Nanobody variants against an Ancylostoma ceylanicum cystatin domain-containing protein

The target was the cystatin domain-containing protein from Ancylostoma ceylanicum.

Target sequence: MKTLVVILALCGLAYATNCPNLSEITKEDIDNVNTVALVTVSHAKGNVYKLNYAKYFDVTKTPPPTEYEHSRTLTIECGNKLEDFDYILGCKTETIDCKFARRYDKLTPEEKKLLKIEQ

Starting nanobody (VHH), numbered sequentially rather than by an antibody scheme: DVQLQESGGGLVQAGGSLRLSCAASGSISSFYLIGWWRQAPGKEREFVARIDEPGIIDLADSVKGRFTISIDSAENTLALQMNRLKPEDTAVYYCFAVKGNTYWGQGTQVTVSS

Computed backbone of the complex, before any changes:
Amino acid sequence: MKTLVVILALCGLAYATNCPNLSEITKEDIDNVNTVALVTVSHAKGNVYKLNYAKYFDVTKTPPPTEYEHSRTLTIECGNKLEDFDYILGCKTETIDCKFARRYDKLTPEEKKLLKIEQ
Amino acid sequence: DVQLQESGGGLVQAGGSLRLSCAASGSISSFYLIGWWRQAPGKEREFVARIDEPGIIDLADSVKGRFTISIDSAENTLALQMNRLKPEDTAVYYCFAVKGNTYWGQGTQVTVSS
């Protein structure tokens, strides 16, 4: 019984890590990730989404990759929902630990400035 | 801002081909991405194909091997060559681009009869 409880607690902690925030991006959000990318989202099944990567932004401590997988999947583990739309996706570890997902068409001028997006 | 205008839609029998074009008012090669989406009656908008800034092409699984996307830099147009068309490809096709803002064309109807 006690051994089983310890195992469940560890599994629970690992299970609840991939929950990107959908609200306005802050400088703190950018400072907490290693990659920031423009992705096209399409819903696959339930809480699983297909991502098509278009561009990495050079706004974190980590230089953008020169070669990368353009198609990945994202599983959201917290009930947040993505739409079939373009997003700015910020991840500490790509698709495993994503911290924010912001609809591209809702970016404010300040957000575009943080992301070095041409205005 | 950027204006996008689609052309080339129409009625075609299953197994046929169509070529869609999208004329852009700004330099098409300067977009972060440019591509095609479609919307069938009563369905959500669906990704079809895109080209990103480095020139990498992505296609929806449902159109791989049948559709080809390309840019004609001299004409400043985006093209979608659609081969082996199926009734399921019936939709309004939209040109879509991302640069600073997002931009949509007006759409062009593609109808595939069985």

All structures and shifts in binding described here came from computation, not from measurement.

1. D52T, in CDR2 of the binder, was predicted to be beneficial. Asp52 had rested against target Ala54, and Thr52 did the same, so the contacts alone did not explain the gain. A small, uncharged side chain may have suited the alanine methyl group better than a carboxylate, which is costly to shield from water. This candidate became the current lead.

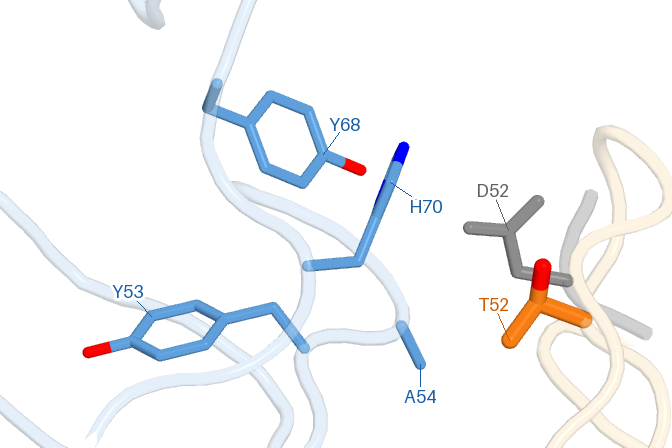
The D52T site, with the old side chain in gray, the new one in orange, and target Tyr53, Ala54, Tyr68 and His70 in blue. Each close-up shows one of several predicted models, with close polar atoms joined by dashes; only those that persist from model to model count as bonds in the text.

2. With Y32E + R50F, computed binding went down sharply. In the current lead, CDR1 Tyr32 lay against target Leu38, Lys55 and Phe57, while CDR2 Arg50 hydrogen-bonded to target Thr40 and the backbone of target Asn52. The candidate could not be placed reliably on the target. Glutamate would put a charge on a largely hydrophobic patch, and phenylalanine cannot make arginine's side-chain hydrogen bonds, so either swap could have been responsible. Both were dropped.

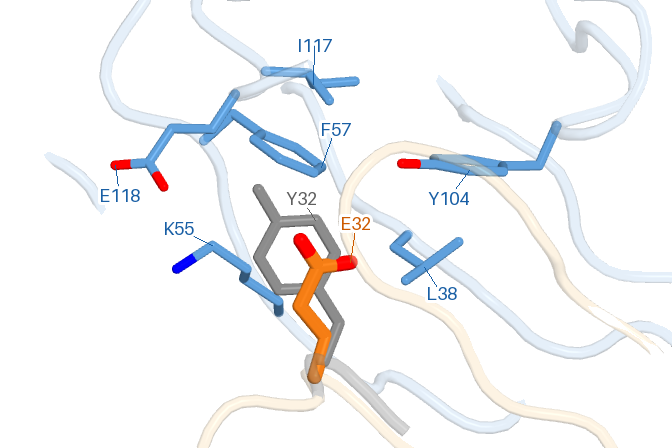
Y32E, with the variant overlaid on the earlier design's pose, near target Leu38, Lys55, Phe57 and Tyr104.

3. G100P, in CDR3, was expected to reduce affinity greatly. The backbone of Gly100 had hydrogen-bonded to target Tyr104 and Lys112. Pro100 kept the bond to Tyr104 and touched target Ile117, but lost the bond to Lys112. The proline ring restricts the backbone and may have held the loop in a shape unsuited to that lysine. The current lead was unchanged.

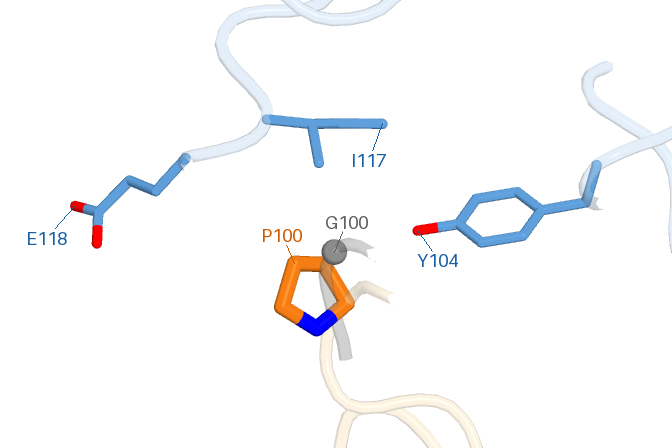
G100P beside target Tyr104, Ile117 and Glu118.

4. The CDR1 swap L33F was predicted to be deleterious. Leu33 had contacted target Leu38, and Phe33 kept that contact while also reaching target Ala54 and Asp86. Touching more of the target did not help, perhaps because the ring crowded the site or kept water away from the Asp86 carboxylate. The swap was not kept.

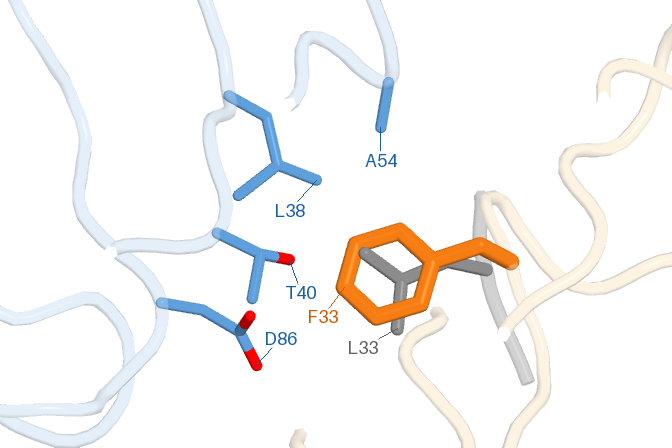
L33F among target Leu38, Thr40, Ala54 and Asp86.

5. Computed binding went far down with V98Y. Val98, in CDR3, had sat against the ring of target Tyr104, and the tyrosine candidate gave no dependable model of the complex. A plausible reading was that a space suited to a compact, branched side chain could not take a long aromatic one. The binder retained Val98.

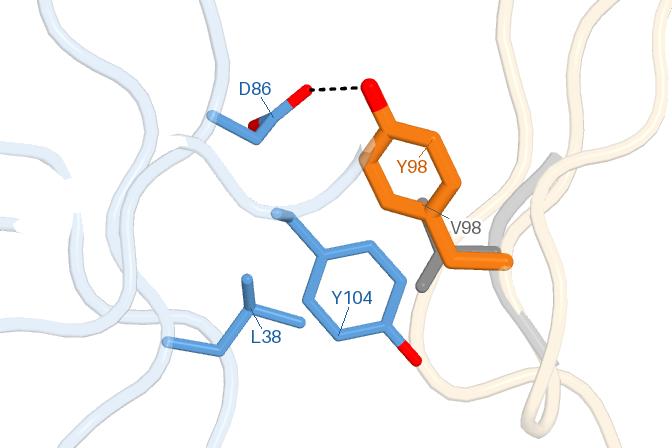
V98Y shown with target Leu38, Asp86 and Tyr104.

6. P54W, in CDR2, was predicted to be neutral. Pro54 had only grazed target Ala54, whereas Trp54 leaned on target Tyr68, and the neighbouring binder Glu53 gained a salt bridge to target Lys55. The contacts did not explain why these additions brought no benefit, though interactions at an exposed rim often contribute little. The current lead kept its proline.

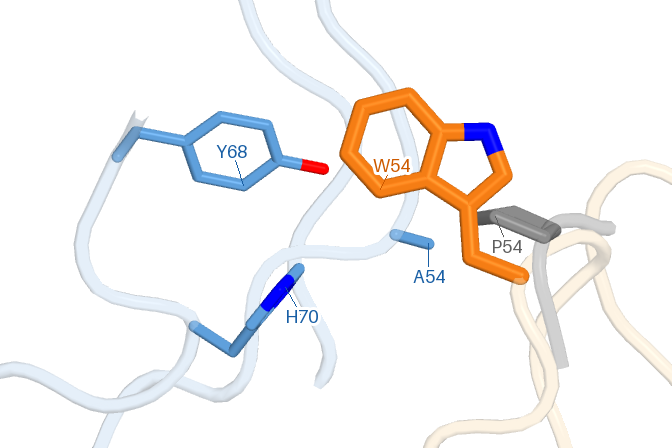
P54W with target Ala54, Tyr68 and His70.

7. T52F was expected to reduce affinity substantially. Binder Thr52 had fitted against target Ala54, but with phenylalanine there the binding mode became uncertain. Since the much smaller aspartate and threonine had both been accommodated, lack of room was the likely cause. Thr52 stayed.

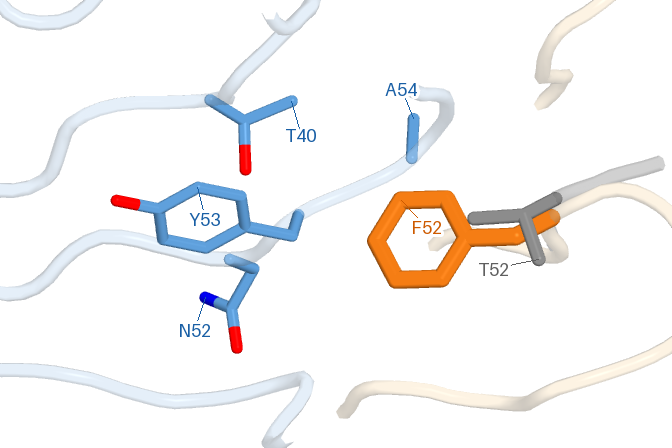
T52F alongside target Thr40, Asn52, Tyr53 and Ala54.

8. With G100R, computed binding went up. Arg100 preserved the backbone hydrogen bond that glycine had made to target Lys112, while the bond to target Tyr104 passed to the backbone of binder Lys99. The arginine also lay against target Lys112, Ile117 and Gln119, and this added surface may have outweighed placing a positive charge near the lysine. Unlike proline, it gained contacts without giving up the Lys112 bond. The candidate became the current lead, carrying D52T + G100R.

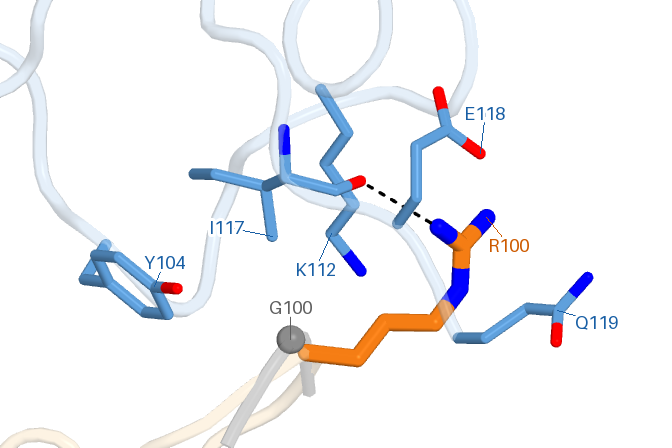
G100R amid target Tyr104, Lys112, Ile117, Glu118 and Gln119.

9. N101D, in CDR3, left computed binding about level. The hydrogen bond from Asn101 to target Lys112 became a salt bridge from Asp101. A surface ion pair pays for displacing water from both charges, which may have cancelled the added attraction. The swap was not carried forward.

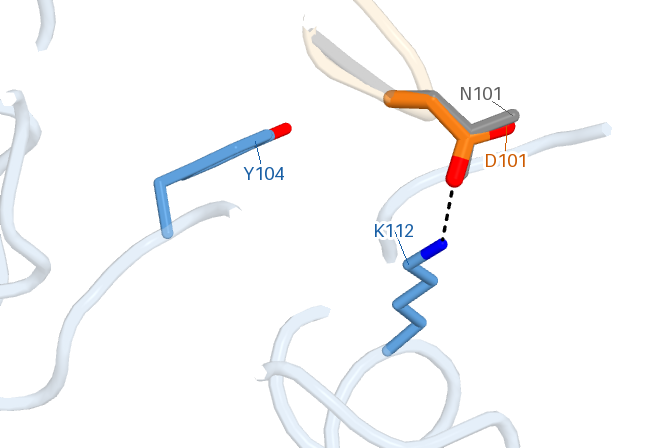
N101D next to target Tyr104 and Lys112.

10. T102Y was expected to enhance affinity greatly. Thr102, in CDR3, had made only glancing contact with target Tyr104 and Asp105. Tyr102 settled against both, reached target Phe85 and Asp86, and hydrogen-bonded to Asp86. Tyrosine seemed well matched to this mixed site, offering a ring to the aromatic residues and a hydroxyl to the carboxylate. In the binder framework, Trp37 gained contact with target Thr40 and Asp61 formed a salt bridge with target Lys50, although Arg45 came near the similarly charged target Arg103. T102Y joined the current lead.

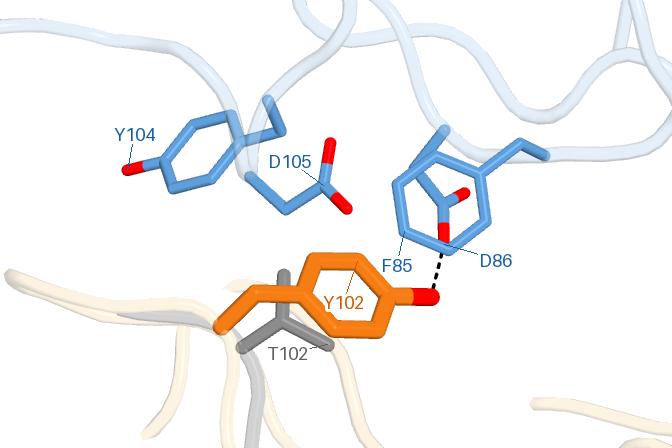
T102Y among target Phe85, Asp86, Tyr104 and Asp105.

11. N101D, now made alongside Tyr102, was again predicted to be neutral. As before, binder Asp101 formed a salt bridge with target Lys112 in place of the asparagine's hydrogen bond. The result suggested that a polar partner served this lysine about equally well with or without a charge. Asn101 was retained.

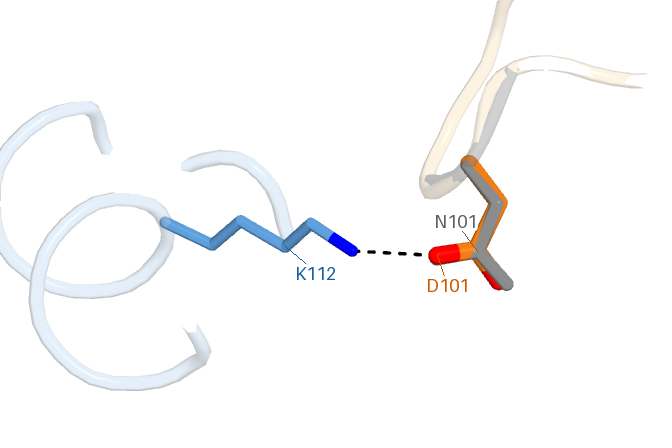
N101D and target Lys112.

12. The paired CDR2 swaps T52I + I56Y were predicted to be strongly deleterious. Thr52 had touched target Ala54, and Ile56 had touched target His70; no trustworthy placement emerged for their replacements. Both swaps added bulk, so crowding was a reasonable guess and agreed with T52F, but their effects could not be separated. Neither was kept.

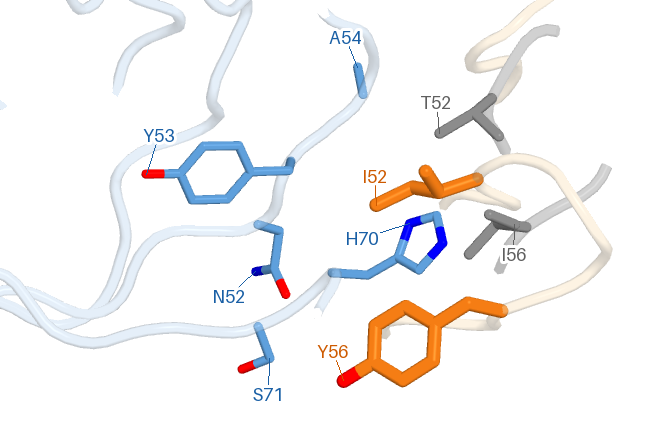
T52I + I56Y with target Asn52, Tyr53, Ala54, His70 and Ser71.

13. Y102K sent computed binding steeply down. It removed the binder tyrosine that had nestled among target Phe85, Asp86, Tyr104 and Asp105, and the resulting complex was too uncertain to read contacts from. Lysine could in principle pair with the aspartates, but a flexible, charged chain apparently could not replace the ring and its hydroxyl. The current lead kept Tyr102.

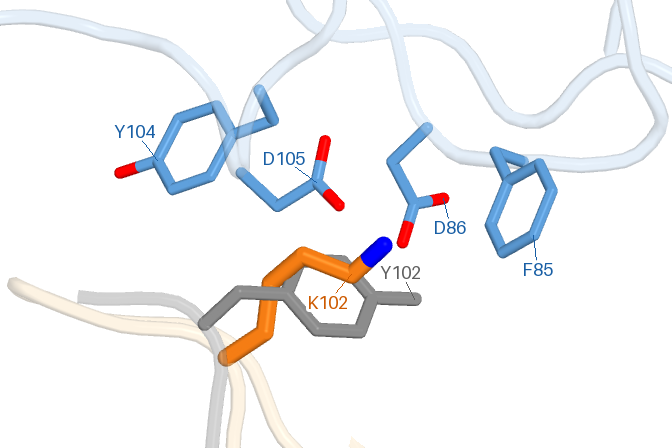
Y102K shown with target Phe85, Asp86, Tyr104 and Asp105.

14. Y32H was expected to reduce affinity by a wide margin. Binder Tyr32 had spanned target Leu38, Lys55 and Phe57, whereas His32 held on to Lys55 alone. The smaller, more polar ring seemed unable to cover the hydrophobic part of the patch. This single swap showed that position 32 mattered in its own right, which Y32E + R50F had left open. Tyr32 stayed.

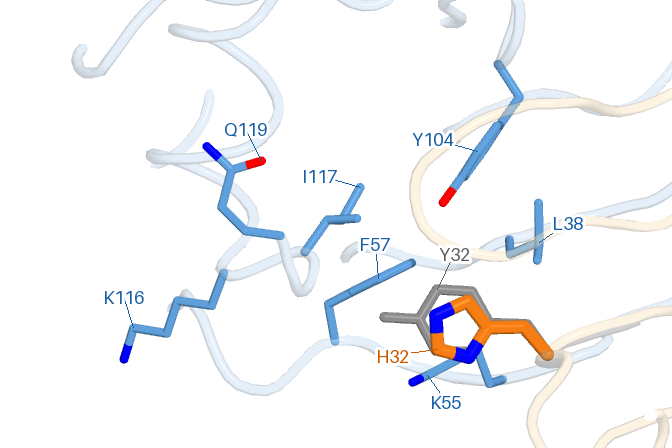
Y32H near target Leu38, Lys55, Phe57 and Tyr104.

15. L33A + K99G was predicted to be beneficial. In CDR1, Leu33 had contacted target Leu38 and Ala54, while Ala33 only brushed Ala54. In CDR3, Gly99 maintained the backbone hydrogen bond that Lys99 had made to target Tyr104. Elsewhere, binder Arg50 gained contact with target Ala54, and binder Val98 with target Leu38. Binder Arg100 no longer pressed against target Lys112 or held its charge close to it. Trimming the side chains may have let neighbours settle and eased that repulsion, though neither swap could be credited alone. Both entered the current lead.

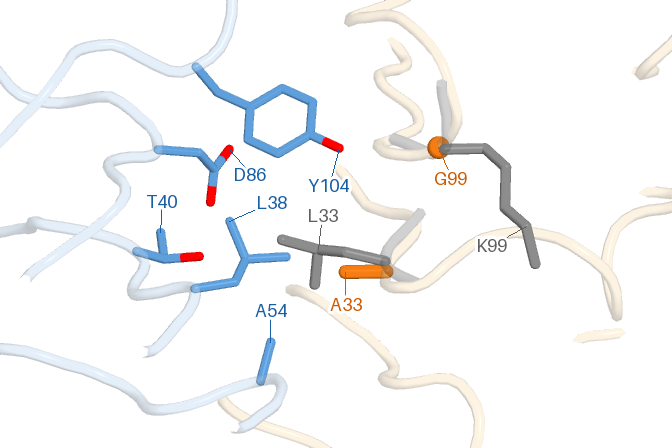
L33A + K99G with target Leu38, Thr40, Ala54, Asp86 and Tyr104.

16. Computed binding went down with the CDR2 swap D58K. Asp58 had rested on target Asn52, and Lys58 added a hydrogen bond to that contact. Binder Lys64 also ceased to sit near the like charge of target Lys50, but binder Tyr32 lost touch with target Leu38. That loss may have outweighed the apparent gains, since the contacts at position 58 did not themselves account for the decline. The swap was discarded.

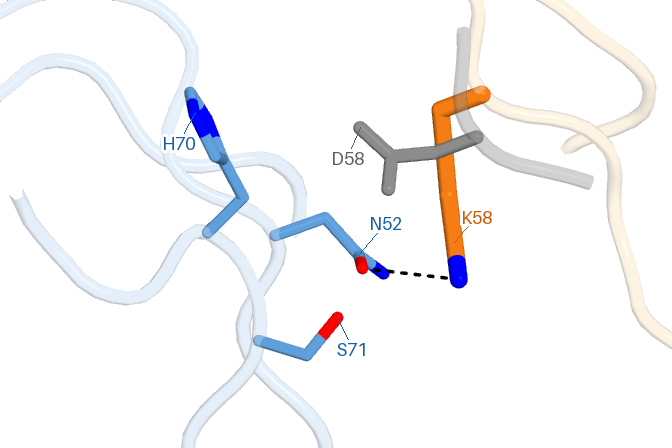
D58K beside target Asn52, His70 and Ser71.

17. Y102N was predicted to be highly deleterious. Binder Asn102 touched target Asp105 and hydrogen-bonded to its backbone, but the tyrosine's contacts with target Phe85, Asp86 and Tyr104 were gone, including the hydrogen bond to Asp86. Together with the threonine and lysine results, this suggested that the site needed the reach and flat surface of a ring, and that polarity alone was insufficient. Tyr102 remained.

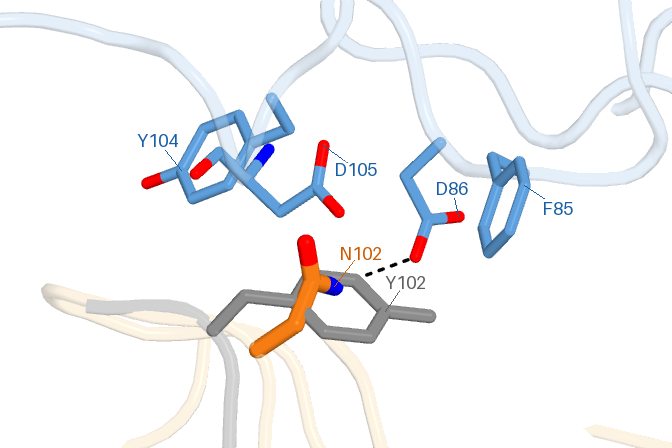
Y102N among target Phe85, Asp86, Tyr104 and Asp105.

18. R50P was expected to reduce affinity severely. Binder Arg50 had hydrogen-bonded to target Thr40 and the backbone of target Asn52 and Tyr53, while lying against Asn52 and Ala54. Pro50 merely touched Thr40. Framework contacts shifted too: binder Trp37 lost target Thr40, Asp84 and Phe85, while binder Phe47 picked up Asp84 and Phe85, and binder Arg45 came against Asp84. Losing the hydrogen bonds probably mattered, and proline may also have distorted the binder's strand. The current lead kept Arg50.

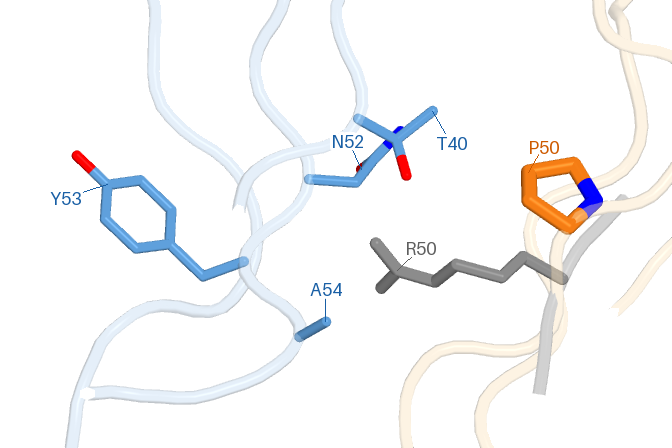
R50P alongside target Thr40, Asn52, Tyr53 and Ala54.

19. With I56N, computed binding was essentially unchanged. Binder Asn56 lay against target His70, as Ile56 had. A polar residue of similar size served about as well, which suggested that this contact depended little on hydrophobicity. The swap was not adopted.

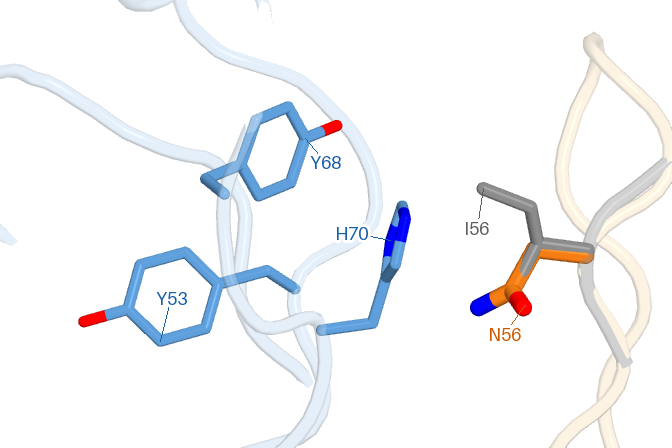
I56N near target Tyr53, Tyr68 and His70.

The best design overall was candidate 15, which carried L33A + D52T + K99G + G100R + T102Y. Its interface was modelled with confidence, and together these swaps were expected to enhance affinity greatly over the starting nanobody.

Final sequence: DVQLQESGGGLVQAGGSLRLSCAASGSISSFYAIGWWRQAPGKEREFVARITEPGIIDLADSVKGRFTISIDSAENTLALQMNRLKPEDTAVYYCFAVGRNYYWGQGTQVTVSS

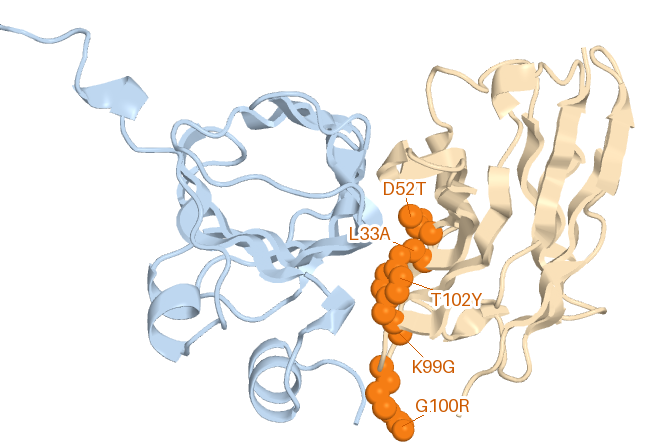
The whole final complex, with the target in pale blue, the binder in pale orange, and side chains that differ from the start as orange spheres.

Against this target, the predictions favored an interface built on binder Tyr102, Tyr32 and Arg50. Tyr102 supplied a ring for target Phe85 and Tyr104 and a hydrogen bond to target Asp86. Tyr32 covered the patch formed by target Leu38, Lys55 and Phe57. Arg50 provided a long hydrogen-bond donor for target Thr40 and the backbone of target Asn52 and Tyr53. The binder framework also took part, although it was never varied: Trp37, Phe47 and Trp104 lay over the area around target Thr40 and Phe85, while Arg45 and Asp61 formed salt bridges with target Glu83 and Lys50, respectively.

Between these anchors, the predictions favored compact binder residues: Thr52, Val98, and Ala33 with Gly99, the last two tested only as a pair. In CDR3 they preferred arginine at position 100 and a backbone able to hydrogen-bond to target Tyr104 and Lys112. They were indifferent between proline and tryptophan at binder position 54, isoleucine and asparagine at 56, and asparagine and aspartate at 101.

The binder changes to avoid, by these predictions, were aromatic bulk at positions 33, 52 and 98, proline at 50 or 100, lysine at 58, and smaller polar or charged replacements for Tyr32 and Tyr102. An added contact or salt bridge did not reliably raise computed binding, and the largest single gain came where a side chain appeared to match both the shape and the chemistry of its site.